Student: The target is a bacterial NADAR domain-containing protein.

Target sequence: MVKVDGVRSVEALREKVHEGAEPEYLLFYGHTPSKSGRVTASCLSQWWVDPFEADGVEYPTAEHYMMAGKAALFGDHEKAELIRTTPDPKAAKVLGREVAGFDAAIWERHRFDIVVDGNLAKFRAHRDLRRFLLGTGDAVLVEASKKDLVWGTGLAREEKNATKPDYWRGLNLLGFALMEVRDQLRARI

Starting minibinder: QTLLEILFDLIDEFLDDYNSGNPDDYDSPEDNLEFYNFAIKMLRMKEDGASDDELYNEEIRFYG

Here is the predicted structure of the unmutated complex.
Amino acid sequence: MVKVDGVRSVEALREKVHEGAEPEYLLFYGHTPSKSGRVTASCLSQWWVDPFEADGVEYPTAEHYMMAGKAALFGDHEKAELIRTTPDPKAAKVLGREVAGFDAAIWERHRFDIVVDGNLAKFRAHRDLRRFLLGTGDAVLVEASKKDLVWGTGLAREEKNATKPDYWRGLNLLGFALMEVRDQLRARI
Amino acid sequence: QTLLEILFDLIDEFLDDYNSGNPDDYDSPEDNLEFYNFAIKMLRMKEDGASDDELYNEEIRFYG
Repeated sequence: MVKVDGVRSVEALREKVHEGAEPEYLLFYGHTPSKSGRVTASCLSQWWVDPFEADGVEYPTAEHYMMAGKAALFGDHEKAELIRTTPDPKAAKVLGREVAGFDAAIWERHRFDIVVDGNLAKFRAHRDLRRFLLGTGDAVLVEASKKDLVWGTGLAREEKNATKPDYWRGLNLLGFALMEVRDQLRARI
Repeated sequence: QTLLEILFDLIDEFLDDYNSGNPDDYDSPEDNLEFYNFAIKMLRMKEDGASDDELYNEEIRFYG
């Protein structure tokens, strides 16, 4: 049986599927809390509101952590502070696009680890979120975003090809980052 | 098909989403407008002679 253990890119996933892997897929999109208060896949969203602390700083969402990390990476400390103090993850994302000195090649080298680090802090801080993530087993986590070609697949969950990596238009980096977080939480590192 | 035609096809797709008004759609009108403005910015940069590297840098800036 071909396994997908350790897969962290769409290219590696495609290779395993071509070799005969048939992983389970868990599609997620949106950050709306359930009516019952039960934790659902919406907790996997970067925009899920559940404050957590990292290095003595509190972040409302994983998006705030990522955008402040981008600002710090490029030395834009004024933007990093604005991002940390905005209440809204959309505003954090917009501020992240305004980071001075932005260079795509540098960001590409660091973005995956930054998102992993933020989500490690998030899922360590909240037992019910951690339980949900660990409960996804070995499923490939898929951000079914119609528009996000980096963090999502570019395919909505309703599309017939949503679980066929050969048809993904995006990198699904958030899905793979969460799979890395899941593995590290299991290893108790 | 020219690059300009491809970009207009992308703009039309974003506008169709924006005008759908489907209450079950997670994309707000503001999100659709954001993508429309991004597509227009890319088109203008290309028409103004931006290099492939400059266009890629802006694309990655937008997506994060």

Every structure and change in binding here is predicted, not measured.

Would E to N at position 34 be a step backward for this binder?

Tutor: Yes, predicted binding worsens. In the binder's second helix, E34 forms salt bridges with the target's K90 and R97. The shorter, neutral asparagine only grazes R97, so losing the negative charge is the likely cost. The starting design remains the current lead.

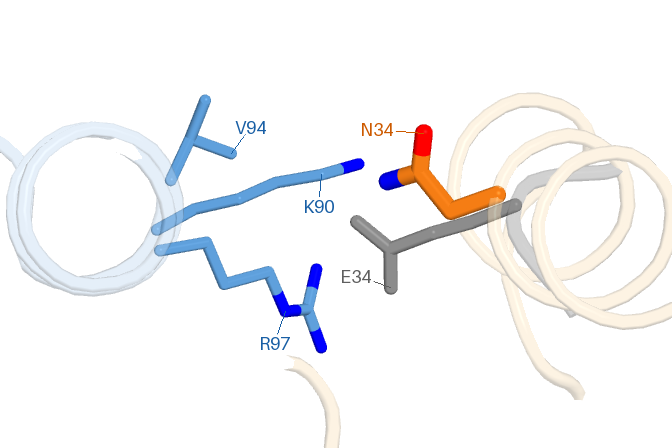
E to N at position 34, with the old side chain gray, the new one orange, and target K90, V94 and R97 blue. These views use one predicted model apiece and draw its polar contacts as dashes; the text follows the consensus of the predictions, so the two can differ.

Student: Will N to Q at position 57 let the binder engage the target more strongly?

Tutor: Yes, more strongly, as modelled. This third-helix residue keeps its hydrogen bond to the backbone of target A104, shifts its packing from F102 to A104, and adds a hydrogen bond to D103. Glutamine's extra reach probably helps. Q57 joins the current lead.

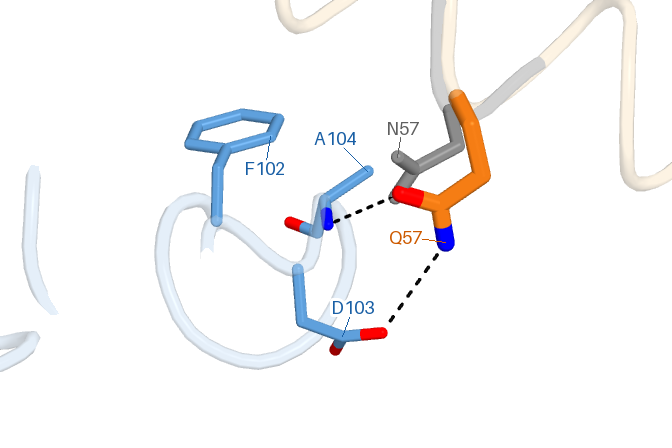
N to Q at position 57, beside target F102, D103 and A104.

Student: Rate L to F at position 3 as positive, negative, or null for affinity.

Tutor: Positive, the prediction says. Leucine in the first helix only brushes target L149, while phenylalanine rests against it. The larger ring plausibly buries more hydrophobic surface, although binder D17 loses a salt bridge to target K146. F3 is carried forward.

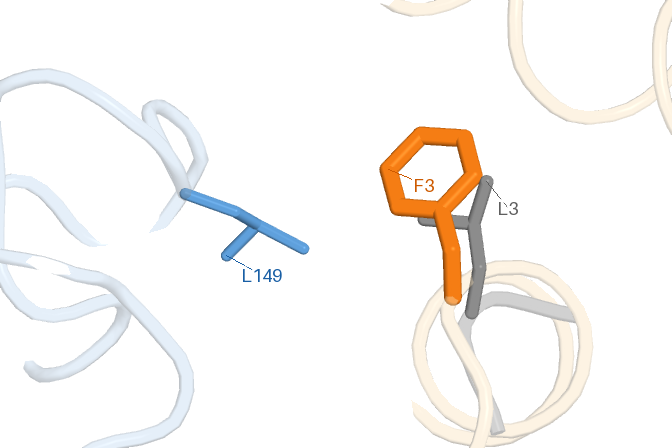
L to F at position 3, next to target L149.

Student: Would Y to E at position 26 set the binder back?

Tutor: Yes, binding is expected to weaken. The loop tyrosine lies against target A156. Glutamate instead meets Y29 and pairs with R157, but sits near the negative E158, and binder D25 replaces D24 in pairing with target K147. Repulsion or the rearranged loop contacts may be responsible in this design. Y26 stays.

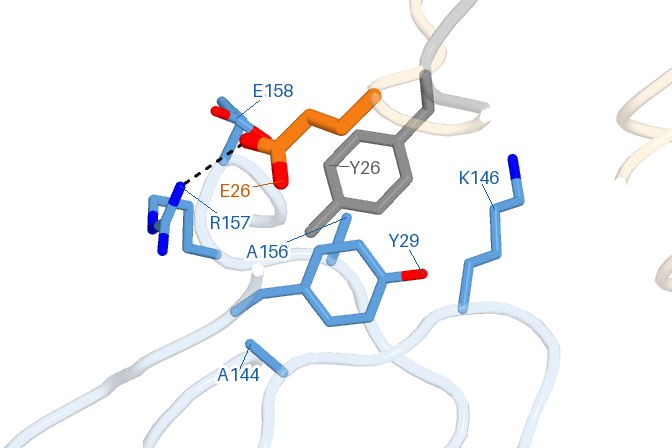
Y to E at position 26, among target Y29, A156, R157 and E158.

Student: Will R to K at position 61 tighten the binder's hold?

Tutor: No, the predicted hold is about the same. Arginine in the third helix touches target R97 and F102 and hydrogen-bonds to the R97 backbone. Lysine retains only the F102 contact, suggesting the others add little. The current lead keeps R61.

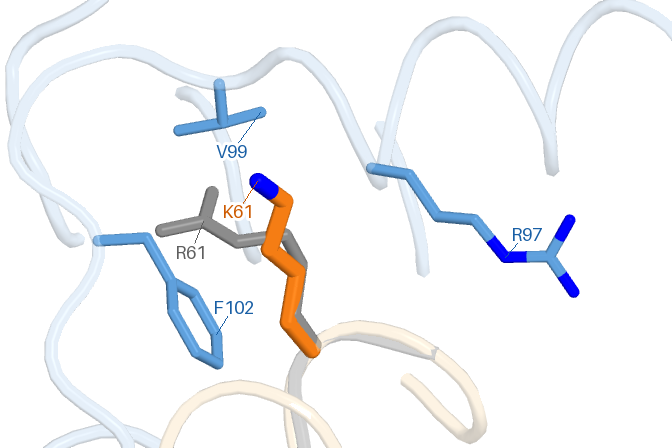
R to K at position 61, with target R97, V99 and F102.

Student: Is Y to F at position 36 positive, negative, or null for affinity?

Tutor: Strongly negative, by prediction. This second-helix tyrosine leans on target K147, whereas phenylalanine finds no lasting contact. Binder D24 also loses its salt bridge to K147, and binder Y26 its contact with target A156. Only a hydroxyl is removed, so it may help organize this region. Y36 stays.

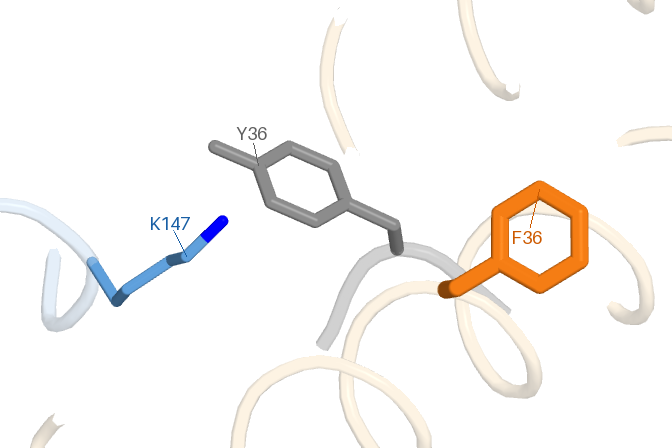
Y to F at position 36, near target K147.

Student: Would D to S at position 9, together with Y to F at position 63, be a step backward?

Tutor: Yes, computed binding worsens. In the first helix, D9 has no stable partner, and serine merely skims target R169. In the third, F63 still lies along target D148, L149 and V150, but the hydrogen bonds Y63 makes with K147 and W151 disappear. Neither mutation can be blamed alone, and neither is kept.

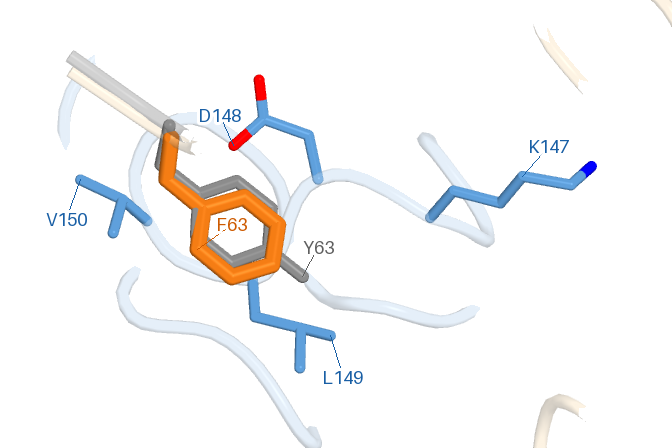
Y to F at position 63, alongside target K147, D148, L149 and V150.

Student: Will E to N at position 13 make the binder engage more strongly?

Tutor: No, far less strongly in the prediction. From the first helix, E13 forms salt bridges with target K146 and R169. Asparagine hardly reaches K146, and binder L10, Y26 and Y36 lose contacts too. The charge seems to anchor this helix, and E13 remains.

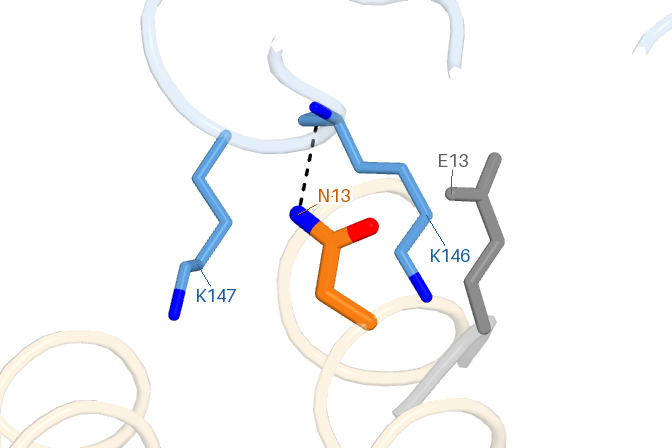
E to N at position 13, near target K146 and K147, with the old binder laid onto the new pose.

Student: How would you rate E to M at position 13 for affinity?

Tutor: Predicted to be sharply negative. Methionine is long but uncharged, and makes no persistent contact. Both salt bridges go, and binder F3 and I6 come away from target L149. Length apparently cannot replace the charge, so the current lead is unchanged.

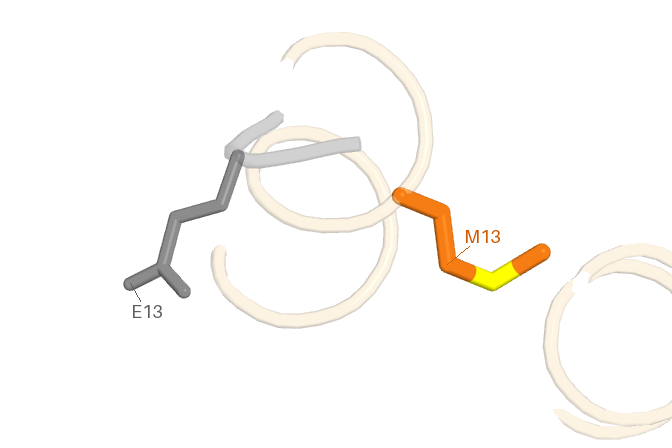
E to M at position 13, with the old binder overlaid on the new pose and no target residue close enough to draw.

Student: Would D to S at position 12 plus E to A at position 59 be a step backward?

Tutor: No, a predicted step forward. Neither position, in the first and third helices respectively, steadily touches the target before or after, so direct contacts don't explain it. Elsewhere, binder F3, L7 and L10 gain contacts with target V150, L149 and K147, respectively. Binder L10 and E13 let go of target K146, and binder Y36 of K147. Removing two negative charges may let the binder settle differently. Both mutations enter the current lead, their separate effects unknown.

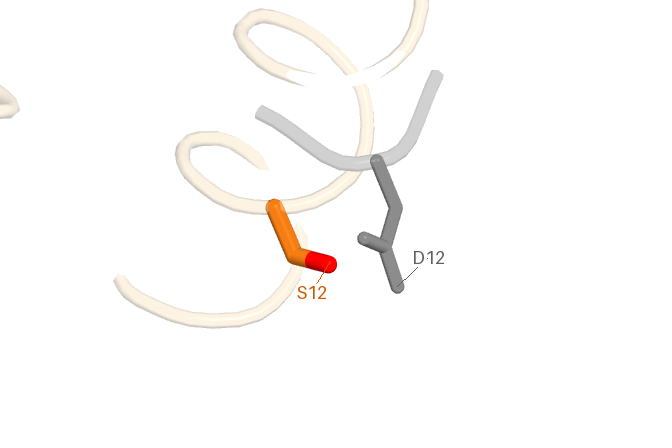
D to S at position 12, with the old binder overlaid on the new pose and no target residue within drawing range.

Student: Will L to Y at position 10 strengthen engagement?

Tutor: No, modelled strength is about equal. Leucine in the first helix sits against target K147 and L149. Tyrosine keeps K147 and exchanges L149 for K146 and R169, which looks like an even trade. L10 stays.

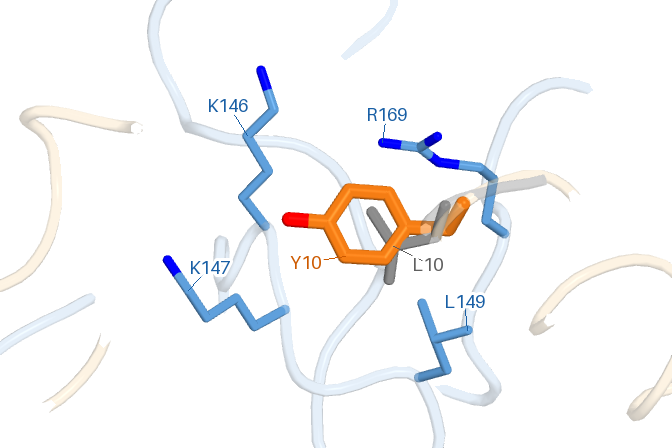
L to Y at position 10, amid target K146, K147, L149 and R169.

Student: Rate Y to H at position 26 as positive, negative, or null.

Tutor: Null, going by predicted affinity. In the current lead, Y26 nestles against target Y29, K146 and A156 and hydrogen-bonds to the backbones of A144 and R157. Histidine keeps A156 and forms a hydrogen bond with E158, perhaps offsetting the losses. It is not adopted.

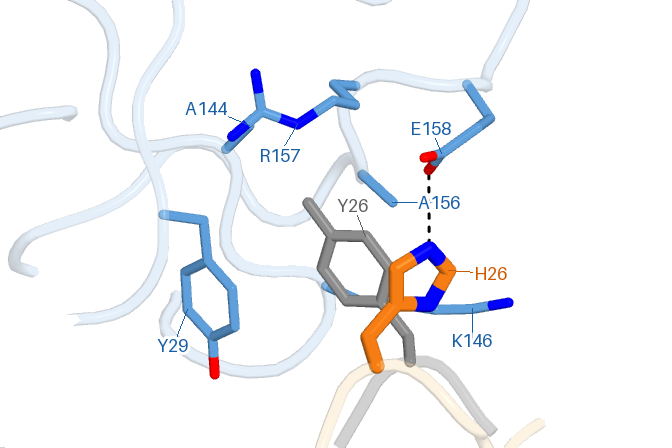
Y to H at position 26, with target Y29, A144, K146, A156, R157 and E158.

Student: Would a mutant with F to Y at position 62 and Y to F at position 63 lose ground?

Tutor: No, predicted binding stands roughly still. Either ring at third-helix position 62 lies against target R97, with the backbone hydrogen bond intact. F63 loses target K147 but retains D148, L149 and V150. The Y63 hydroxyl thus seems dispensable in this combination. Neither mutation is kept.

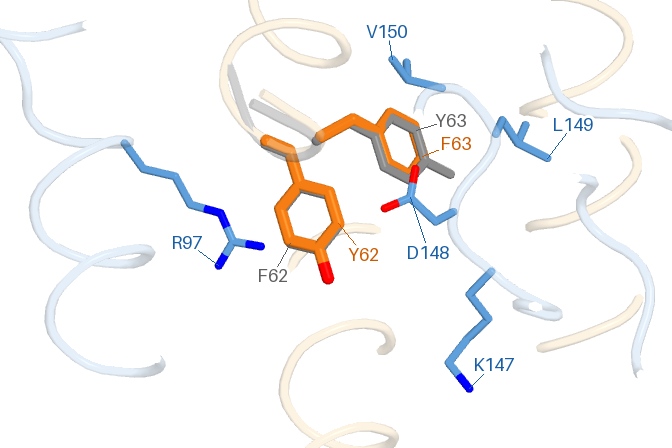
F to Y at position 62 and Y to F at position 63, with target R97, K147, D148, L149 and V150.

Student: Will Q to R at position 1 with Y to Q at position 26 let the binder engage more strongly?

Tutor: No, about as strongly, as computed. At the binder's tip, Q1 has no regular partner, and arginine brings a positive charge near target R169. Q26 touches target Y29 and hydrogen-bonds to the A144 and K146 backbones, possibly standing in for tyrosine. The current lead takes neither.

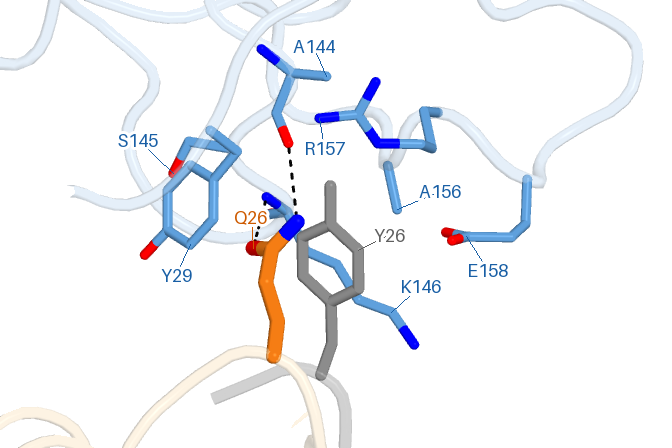
Y to Q at position 26, near target Y29, A144 and K146.

Student: Positive, negative, or null for F to V at position 14?

Tutor: Null is the expectation for affinity. Both side chains reach target K147 from the first helix, so a smaller hydrophobic group appears sufficient. F14 stays.

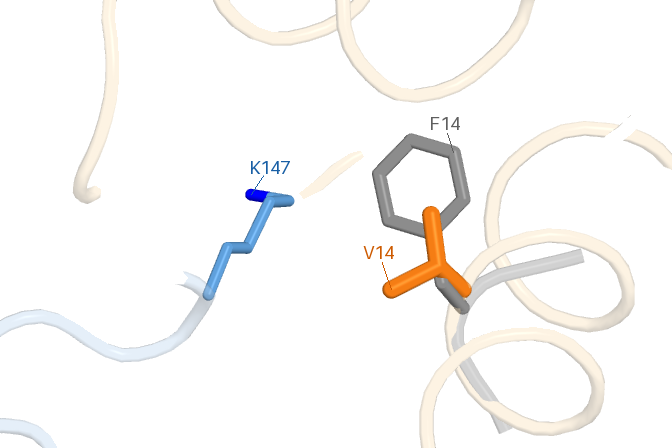
F to V at position 14, beside target K147.

Student: Would Y to E at position 26 with F to W at position 62 be a step backward?

Tutor: No, more like standing still in the prediction. E26 touches target Y29 and bonds to the K146 backbone, again near E158, while W62 preserves the contacts with target R97. Binder E34 loses its bridge to target K90. Glutamate's earlier penalty doesn't show, but both the current lead and the accompanying mutation differ, so the reason is unclear. This mutant is set aside.

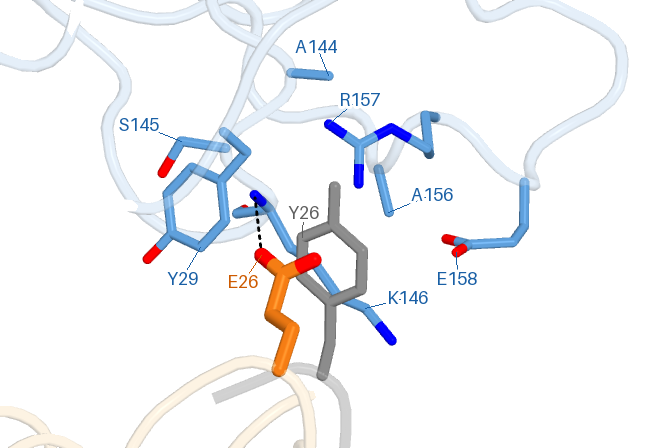
Y to E at position 26, with target Y29, K146 and E158.

Student: Will L to V at position 7 give a stronger grip?

Tutor: No, the expected grip is much the same. Either residue meets target L149 from the first helix, suggesting this hydrophobic contact tolerates a shorter side chain. L7 stays.

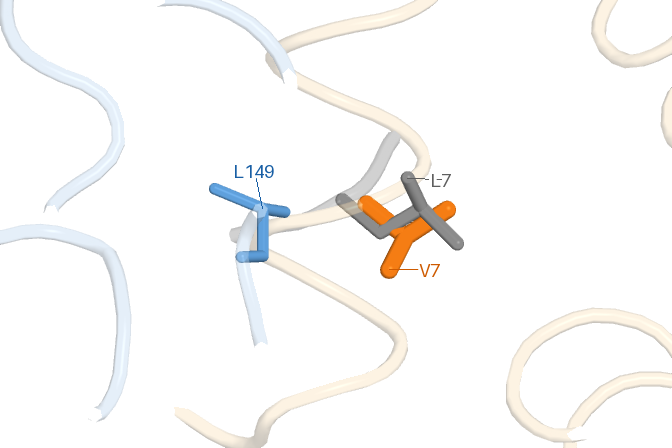
L to V at position 7, next to target L149.

Student: Which design comes out best overall?

Tutor: The one carrying L to F at position 3, D to S at position 12, N to Q at position 57 and E to A at position 59. It is predicted to bind far better than the start, with a confidently modelled interface.

Its sequence: QTFLEILFDLISEFLDDYNSGNPDDYDSPEDNLEFYNFAIKMLRMKEDGASDDELYQEAIRFYG

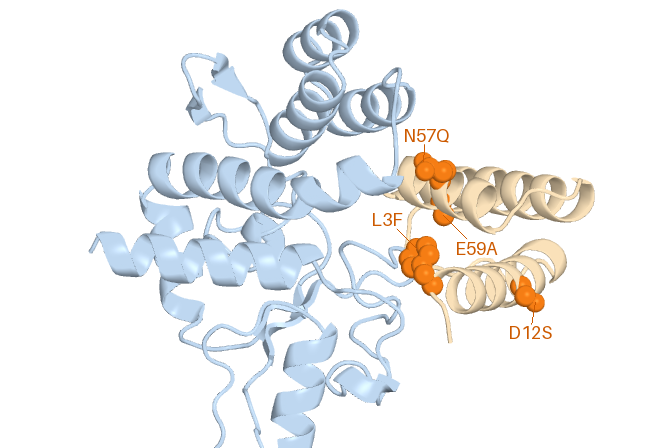
The whole final complex, with the target pale blue, the binder pale orange, and side chains that differ from the start as orange spheres.

Student: What does this target want from a binder?

Tutor: The predictions favor acidic side chains facing its basic residues: binder E13 at target R169, and binder E34 at target K90 and R97. They also favor hydrophobic cover over target L149 and V150, including binder F3 and a ring at position 63, and a glutamine at 57 that reaches target D103 and A104. Tyrosine is preferred to phenylalanine at 36, although its direct contact is absent from the final design. Small neutral residues at 12 and 59 help as a pair.

Positions 7, 10, 14, 61 and 62 tolerate the alternatives tried without predicted gain, as does 26 with histidine or glutamine. What the predictions discourage is neutralizing 13 or 34, removing the hydroxyl at 36 and, less consistently, placing glutamate at 26 near target E158.